The surface this nanobody covers is a largely helical face of a DUF4168 domain-containing protein from Rhodobacterales, where acidic and polar side chains lie beside hydrophobic ones. All structures and effects on binding described here are computational predictions, not experimental measurements.

Target sequence: MPNAKMFTTALTALTIAVAPVATLPAMAQQSTAQAEISDTELDAFVVAFEDVIAIEQEYGTRLQDVTDEAEKQALINEAQAEITQAVEEAPDIEVDRYVEILEIAQADPDLQAKLTSRLQN

Starting nanobody: QVQLQESGGGLVQPGGSLRLSCSASGSLFTPIVMGWYRQALGKQRELVANITRGGRTRYIDSVKGRFTISRDNAKNMVYLQMNSLKPEDTAVYFCNALQLVFGKPFELEDYWGQGTQVTVSS

The predicted pose of the binder on its target:
């Protein structure tokens, strides 16, 4: 039986483009509205998220043999473009909404549980 | 505890075809991604193709147009149809299933079969 292996998801790659707002000067107060996220949106998010993970598997393989830093960076840029396109093409969810759900999920245990349940079934 | 079992490997002449099958058992969940990797002698294991629960597929360039991955979620099966086989396709082929780690949101765990040998004889 092969060893279990932890895999870093595109959550990290996509969220790199979204900085936490809380580190700005004290004047940048944002009301954190608990946006109601519908079952339809959760289903759409999960489909897009799974597509992103499949892209990460492909690029993980392509990157394992690359030693040149310029080539590595080019492949990372290509992966990010592929991920963006997959989310853009995903049915029933816009890219901005996908990113918003990712951000909310980082700090909302109830949303994490709803997404995890869908990803497990 | 997911167990993967491959079948369908063997010896084939260049230009021939093989169909690999993999069953996943012991999972309470349908894996979010299933796929095939291969490892040739002296090389690192590489992805060949993967497929999501919704049926979106990806292939490495060297097999596009020759290999087709498919999946039956009701039976937890994944298949790899390999056509126009070449000597460079010779490798051990491993079934892979990607699943969430129980109790840890957004953490993924790979499960692997024991592999099936594909040999394309010159």

Residues are numbered sequentially along each chain, not by an antibody scheme. All swaps are in the binder, whose three binding loops are CDR1, CDR2 and CDR3. Each trial is made on, and compared with, the working design, meaning the best sequence so far.

Trial 1 pairs p.Phe29Asp in CDR1 with p.Thr52Asp in CDR2. Phe29 rests against target Gln120, while Thr52 grazes target Glu50, Asp51 and Ala54. The calculation strongly disfavors the pair and finds no reliable placement for the binder. Adding negative charge beside acidic target residues is a plausible cause, though losing the aromatic ring may also matter.

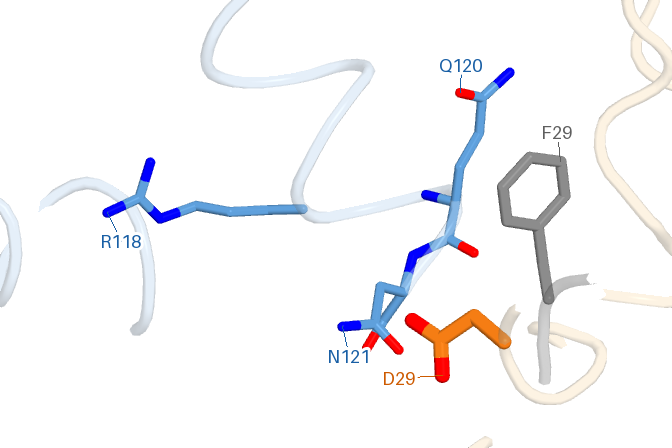
The p.Phe29Asp swap, overlaid on the earlier pose near target Arg118, Gln120 and Asn121, with the old side chain gray, the new one orange and target residues blue. Dashes in these pictures mark polar contacts in a single prediction; the text follows the consensus of the predictions, so the two can differ.

Trial 2 combines p.Val33Leu in CDR1 with p.Glu109Tyr in CDR3. Val33 lightly touches target Glu50, Ile53, Ala54 and Gln57, and Glu109 meets target Ala4. These swaps are predicted to diminish binding. Leu33 presses against target Ile53, Ala54 and Gln57, and Tyr109 spreads over target Ala4, Lys5 and Met6. Contact grows, so it does not readily explain the loss.

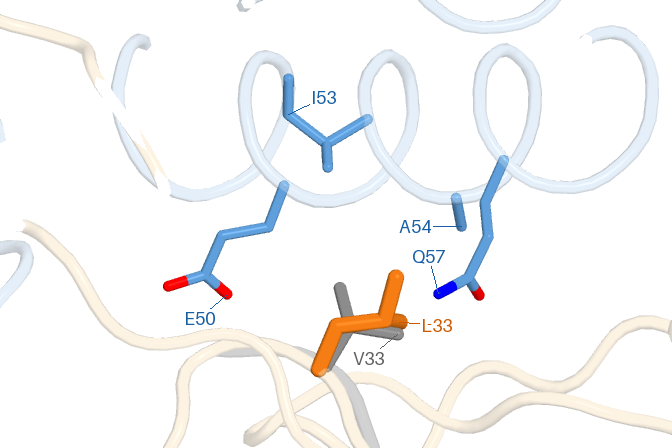
The p.Val33Leu swap beside target Glu50, Ile53, Ala54 and Gln57.

Trial 3 makes p.Thr52Glu, beside the target's acidic patch, and p.Leu100Tyr, where the CDR3 leucine lies against target Thr116, Leu119 and Gln120. The variant is disfavored by the calculation. Tyr100 gains a hydrogen bond to target Glu50, but Glu52 sits close to target Asp51, and binder Arg45 and Asn50 each lose a hydrogen bond. Repulsion between like charges may be unsettling the interface.

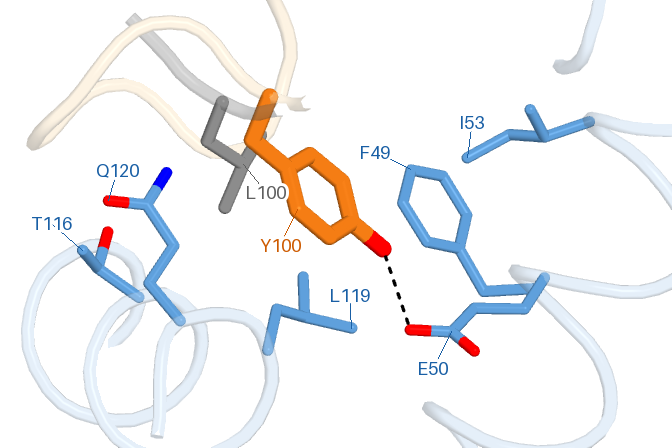
The p.Leu100Tyr swap among target Glu50, Thr116, Leu119 and Gln120.

Trial 4 brings together p.Thr52Ile, p.Tyr59Arg and p.Asn96Glu. Thr52 skims the acidic patch, Tyr59 in CDR2 brushes target Glu58, and Asn96 in CDR3 hydrogen-bonds to target Gln57. Predicted binding diminishes sharply, and no dependable pose emerges. Disturbing the bond to Gln57 could contribute, but the swaps cannot be judged separately.

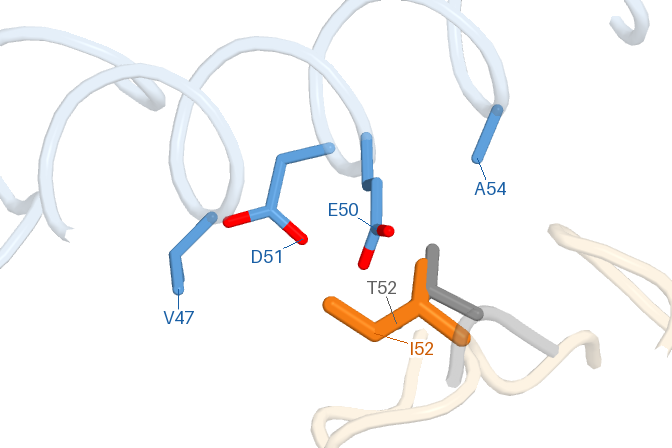
The p.Thr52Ile swap near target Val47, Glu50, Asp51 and Ala54.

Trial 5 tests p.Tyr59Leu alone, replacing the ring that just reaches target Glu58. Predicted binding is essentially unchanged, and the swap is not kept. Leu59 makes no lasting target contact, which suggests that the tyrosine contributes little.

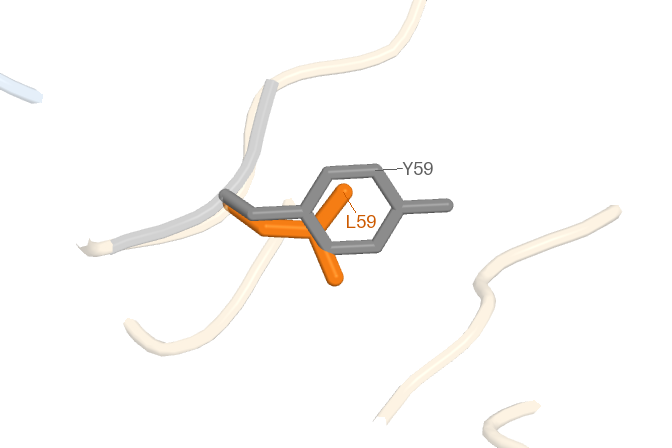
The p.Tyr59Leu swap, with no target residue near enough to be drawn.

Trial 6 makes p.Leu98Phe in CDR3, where the leucine sits loosely by target Ile53 and Gln57. The calculation disfavors it. Phe98 leans on Gln57, and the contacts show no clear defect, although a rigid ring may fit here less easily than a more flexible chain.

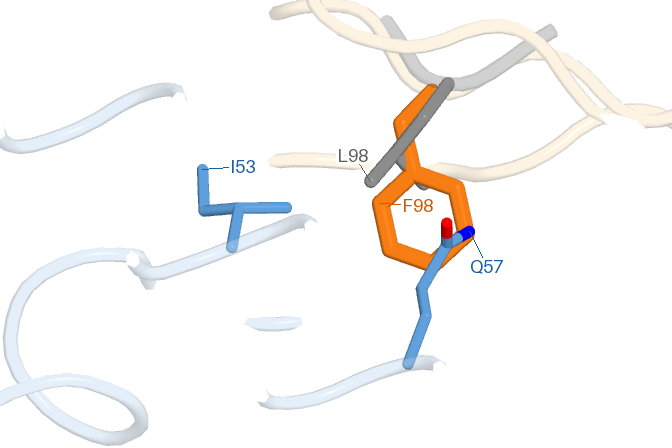
The p.Leu98Phe swap next to target Ile53 and Gln57.

Trial 7 introduces p.Thr52His, p.Arg53Trp and p.Pro105Ser. Next to the lightly engaged Thr52, Arg53 forms a salt bridge with target Glu50, touches target Leu119 and hydrogen-bonds to the backbone of target Arg118 and Asn121. Pro105 in CDR3 meets target Gln112. Binding is predicted to diminish. The binder adopts a different pose, with His52 at target Val95 and Asp96, Trp53 at target Thr84, and Ser105 at target Phe49 and Glu56. Losing the arginine's polar links may help release the original arrangement.

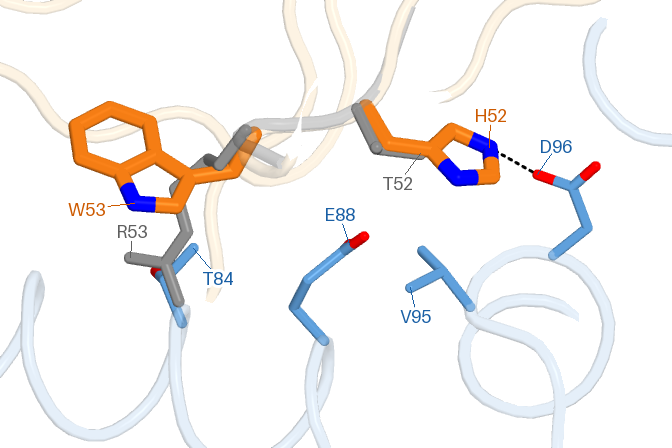
The p.Arg53Trp and p.Thr52His swaps near target Thr84, Glu88, Val95 and Asp96, with the old binder overlaid on the new pose.

Trial 8 groups p.Phe29Asn, p.Gln99Glu and p.Lys104Arg. Phe29 contacts target Gln120, whereas the two CDR3 residues have no steady partner on the target. The calculation shows no real preference, so the starting sequence remains the working design. Asn29 still meets Gln120 and the other two stay unengaged, implying that binder position 29 does not need a ring.

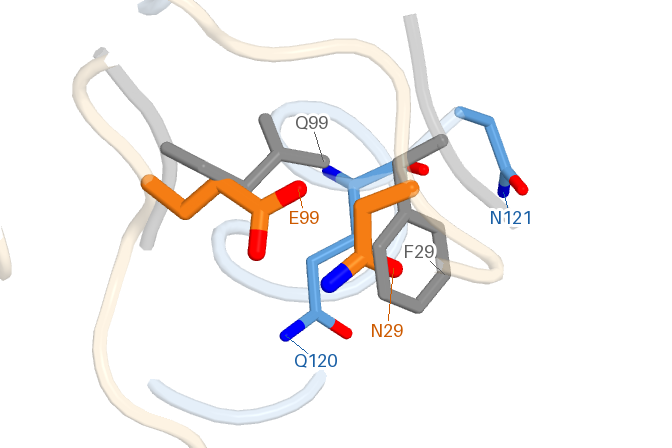
The p.Phe29Asn and p.Gln99Glu swaps, with target Gln120 and Asn121.

Trial 9 joins p.Arg58Asp in CDR2 to p.Phe106Glu in CDR3. Arg58 lies across target Ala54 and Ile55 and forms salt bridges with target Glu58 and Glu82. Phe106 nestles among target Leu11, Phe49, Ala105, Leu115 and Leu119. This pair is heavily disfavored by the calculation, which yields no trustworthy pose. Either swap could be responsible, since one reverses a charge that faces acids and the other puts a charge into a hydrophobic pocket.

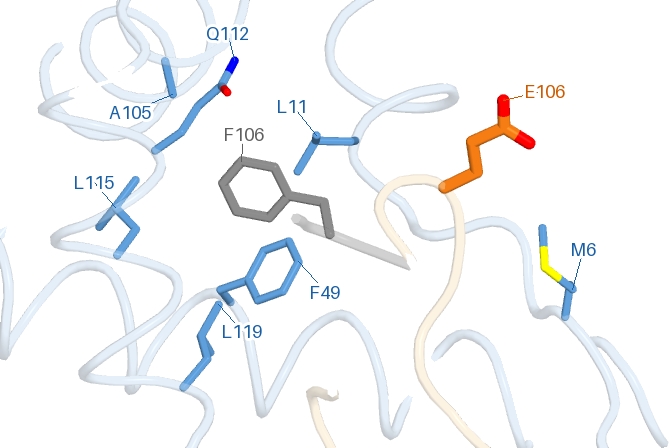
The p.Phe106Glu swap, overlaid on the earlier pose among target Leu11, Phe49, Ala105, Leu115 and Leu119.

Trial 10 makes p.Phe102Pro, at a CDR3 residue that only grazes target Gln120. The swap is predicted to boost binding and enters the working design. Pro102 touches Gln120 just as faintly, so direct contact does not explain the gain. Proline restricts the backbone and may steady the loop in a useful shape.

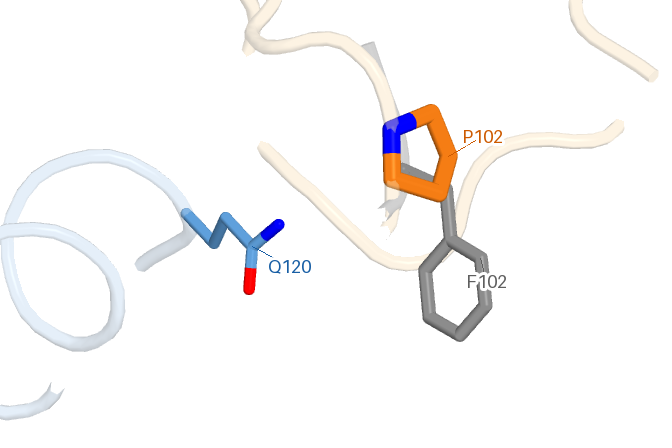
The p.Phe102Pro swap near target Gln120.

Trial 11 couples p.Leu98Lys with p.Leu100Ala. In the working design, Leu98 rests on target Gln57, and Leu100 on target Thr116, Leu119 and Gln120. The calculation favors the pair, and both are carried forward. Lys98 runs along target Ile53 and Gln57 and hydrogen-bonds to target Thr8. Ala100 keeps the Leu119 contact and forms a backbone hydrogen bond to Gln120, while binder Phe106 now reaches target Phe45 and Leu102. The smaller alanine may let the loop settle closer.

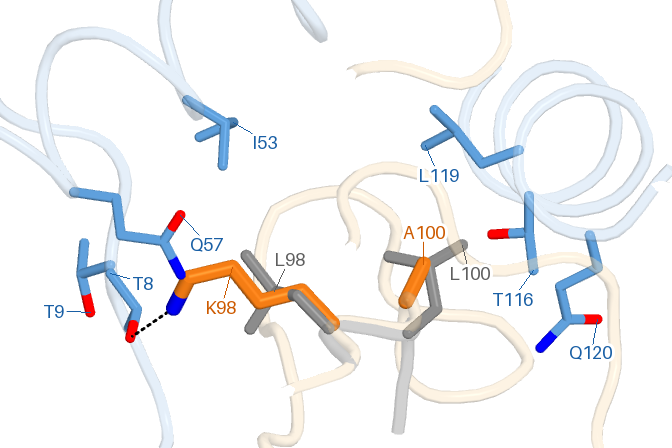
The p.Leu98Lys and p.Leu100Ala swaps with target Thr8, Ile53, Gln57, Leu119 and Gln120.

Trial 12 applies p.Phe29Asn and the reversion p.Lys98Leu. Phe29 touches target Gln120, and Lys98 engages target Thr8, Ile53 and Gln57. Predicted binding stays about level, and neither swap is adopted. Asn29 retains Gln120, while Leu98 keeps only Gln57. Unless these swaps offset each other, the lysine is dispensable, hinting that the previous gain owes more to binder Ala100.

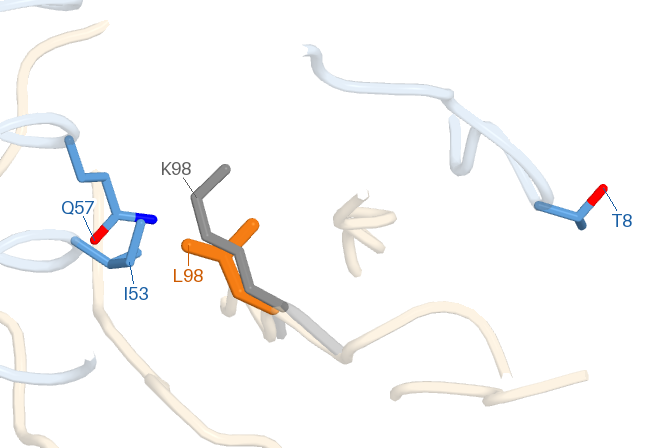
The p.Lys98Leu swap beside target Thr8, Ile53 and Gln57.

Trial 13 combines p.Phe29Asn with p.Pro31Phe in CDR1 and p.Glu107Gly in CDR3. Of the old residues, only Phe29 steadily touches the target, at Gln120. Together the swaps are predicted to boost binding, and all three join the working design. Asn29 keeps that contact, and neither Phe31 nor Gly107 gains one. Binder Thr30, however, now lies against target Gln120 and Asn121, with a backbone-to-backbone hydrogen bond to Gln120, although some contacts elsewhere lapse. Removing the neighboring proline may free CDR1 to make this approach, but no variant isolates that effect.

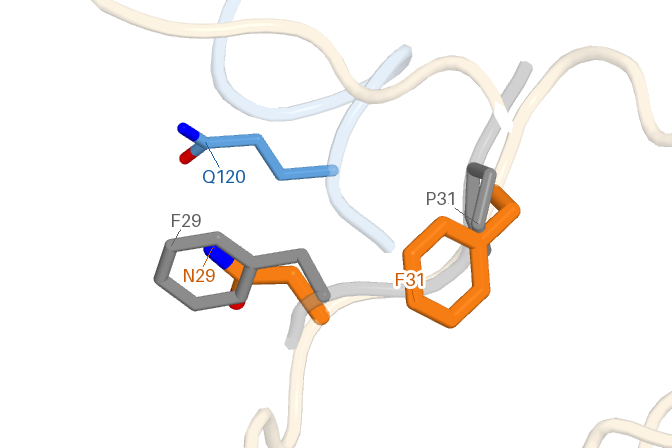
The p.Phe29Asn and p.Pro31Phe swaps with target Gln120.

Trial 14 makes p.Thr30Asp, p.Ile32Val and p.Arg53Ile. Thr30 holds the target's C-terminal end, Ile32 in CDR1 sits against target Glu50, Ile53 and Leu119, and Arg53 links target Glu50 to the backbone of target Arg118 and Asn121. The calculation disfavors this set by a wide margin. Asp30 preserves the threonine's contacts, but Val32 no longer reaches target Ile53. The binder's new Ile53 touches Glu50 without the salt bridge or hydrogen bonds, whose loss is a likely contributor.

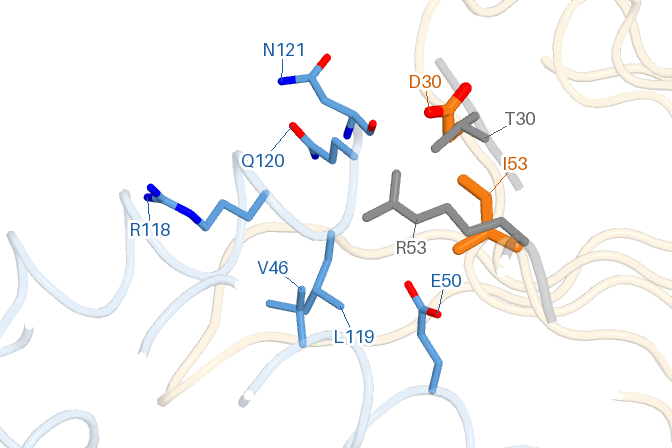
The p.Arg53Ile and p.Thr30Asp swaps near target Glu50, Arg118, Leu119, Gln120 and Asn121.

Trial 15 introduces p.Ile32Phe, p.Gly103Ser and p.Pro105Val. Ile32 contacts target Glu50, Ile53 and Leu119. In CDR3, Gly103 brushes target Gln112, and Pro105 now rests on target Ala105 and Gln106. Binding is predicted to diminish greatly. Phe32 keeps the same partners, Ser103 has no stable contact, and Val105 shifts to Gln112. These modest changes do not account for so large a drop. The ring may crowd its site, or CDR3 may depend on glycine and proline for its shape.

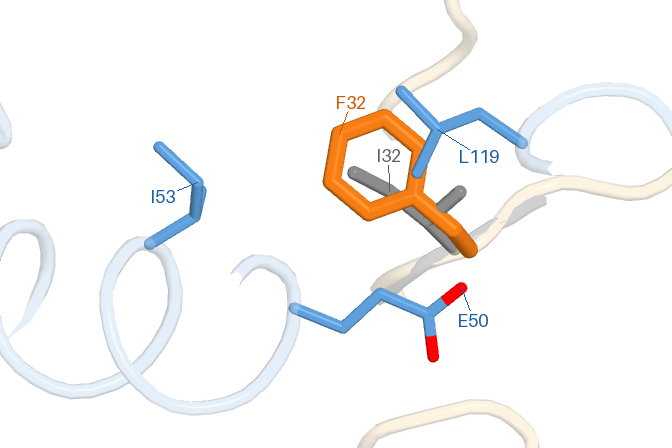
The p.Ile32Phe swap against target Glu50, Ile53 and Leu119.

The best design overall is that of trial 13, carrying p.Phe29Asn, p.Pro31Phe, p.Leu98Lys, p.Leu100Ala, p.Phe102Pro and p.Glu107Gly. The calculation strongly favors it over the start and models its interface with confidence.

Final nanobody: QVQLQESGGGLVQPGGSLRLSCSASGSLNTFIVMGWYRQALGKQRELVANITRGGRTRYIDSVKGRFTISRDNAKNMVYLQMNSLKPEDTAVYFCNAKQAVPGKPFGLEDYWGQGTQVTVSS

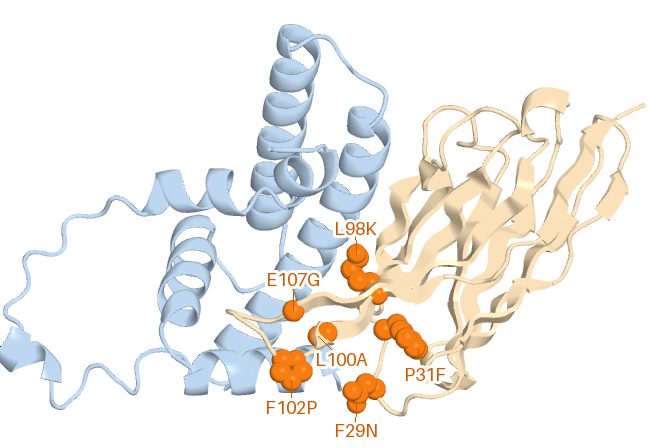
The whole final complex, with the target pale blue, the binder pale orange and side chains that differ from the start as orange spheres.

Against this target, the predictions favor a binder that meets the acidic face with positive charge: Arg53, Arg56 and Arg58 of CDR2 pair with target Glu50, Asp51, and Glu58 plus Glu82, respectively. They also favor hydrophobic contact alongside it, with binder Phe106 among target Phe45, Phe49, Leu115 and Leu119, and binder Ile32, Val33 and Leu108 around target Ile53. The amides of binder Asn50 and Asn96 hydrogen-bond to target Gln57, while binder framework residues 44, 45 and 47 hold the target stretch from Glu58 to Asp65.

The predicted gains leave that core in place and appear to come from loop fit. They favor proline at binder position 102, probably a small residue at 100, and backbone hydrogen bonds from 30 and 100 to target Gln120. Binder positions 29 and 59 tolerate asparagine and leucine, respectively, whereas phenylalanine at 98 is disfavored. Less certainly, because these swaps come in groups, the predictions argue against placing acids opposite the acidic face, replacing binder Thr52, Arg53, Arg58, Pro105 or Phe106, and adding bulk at binder positions 32 and 33.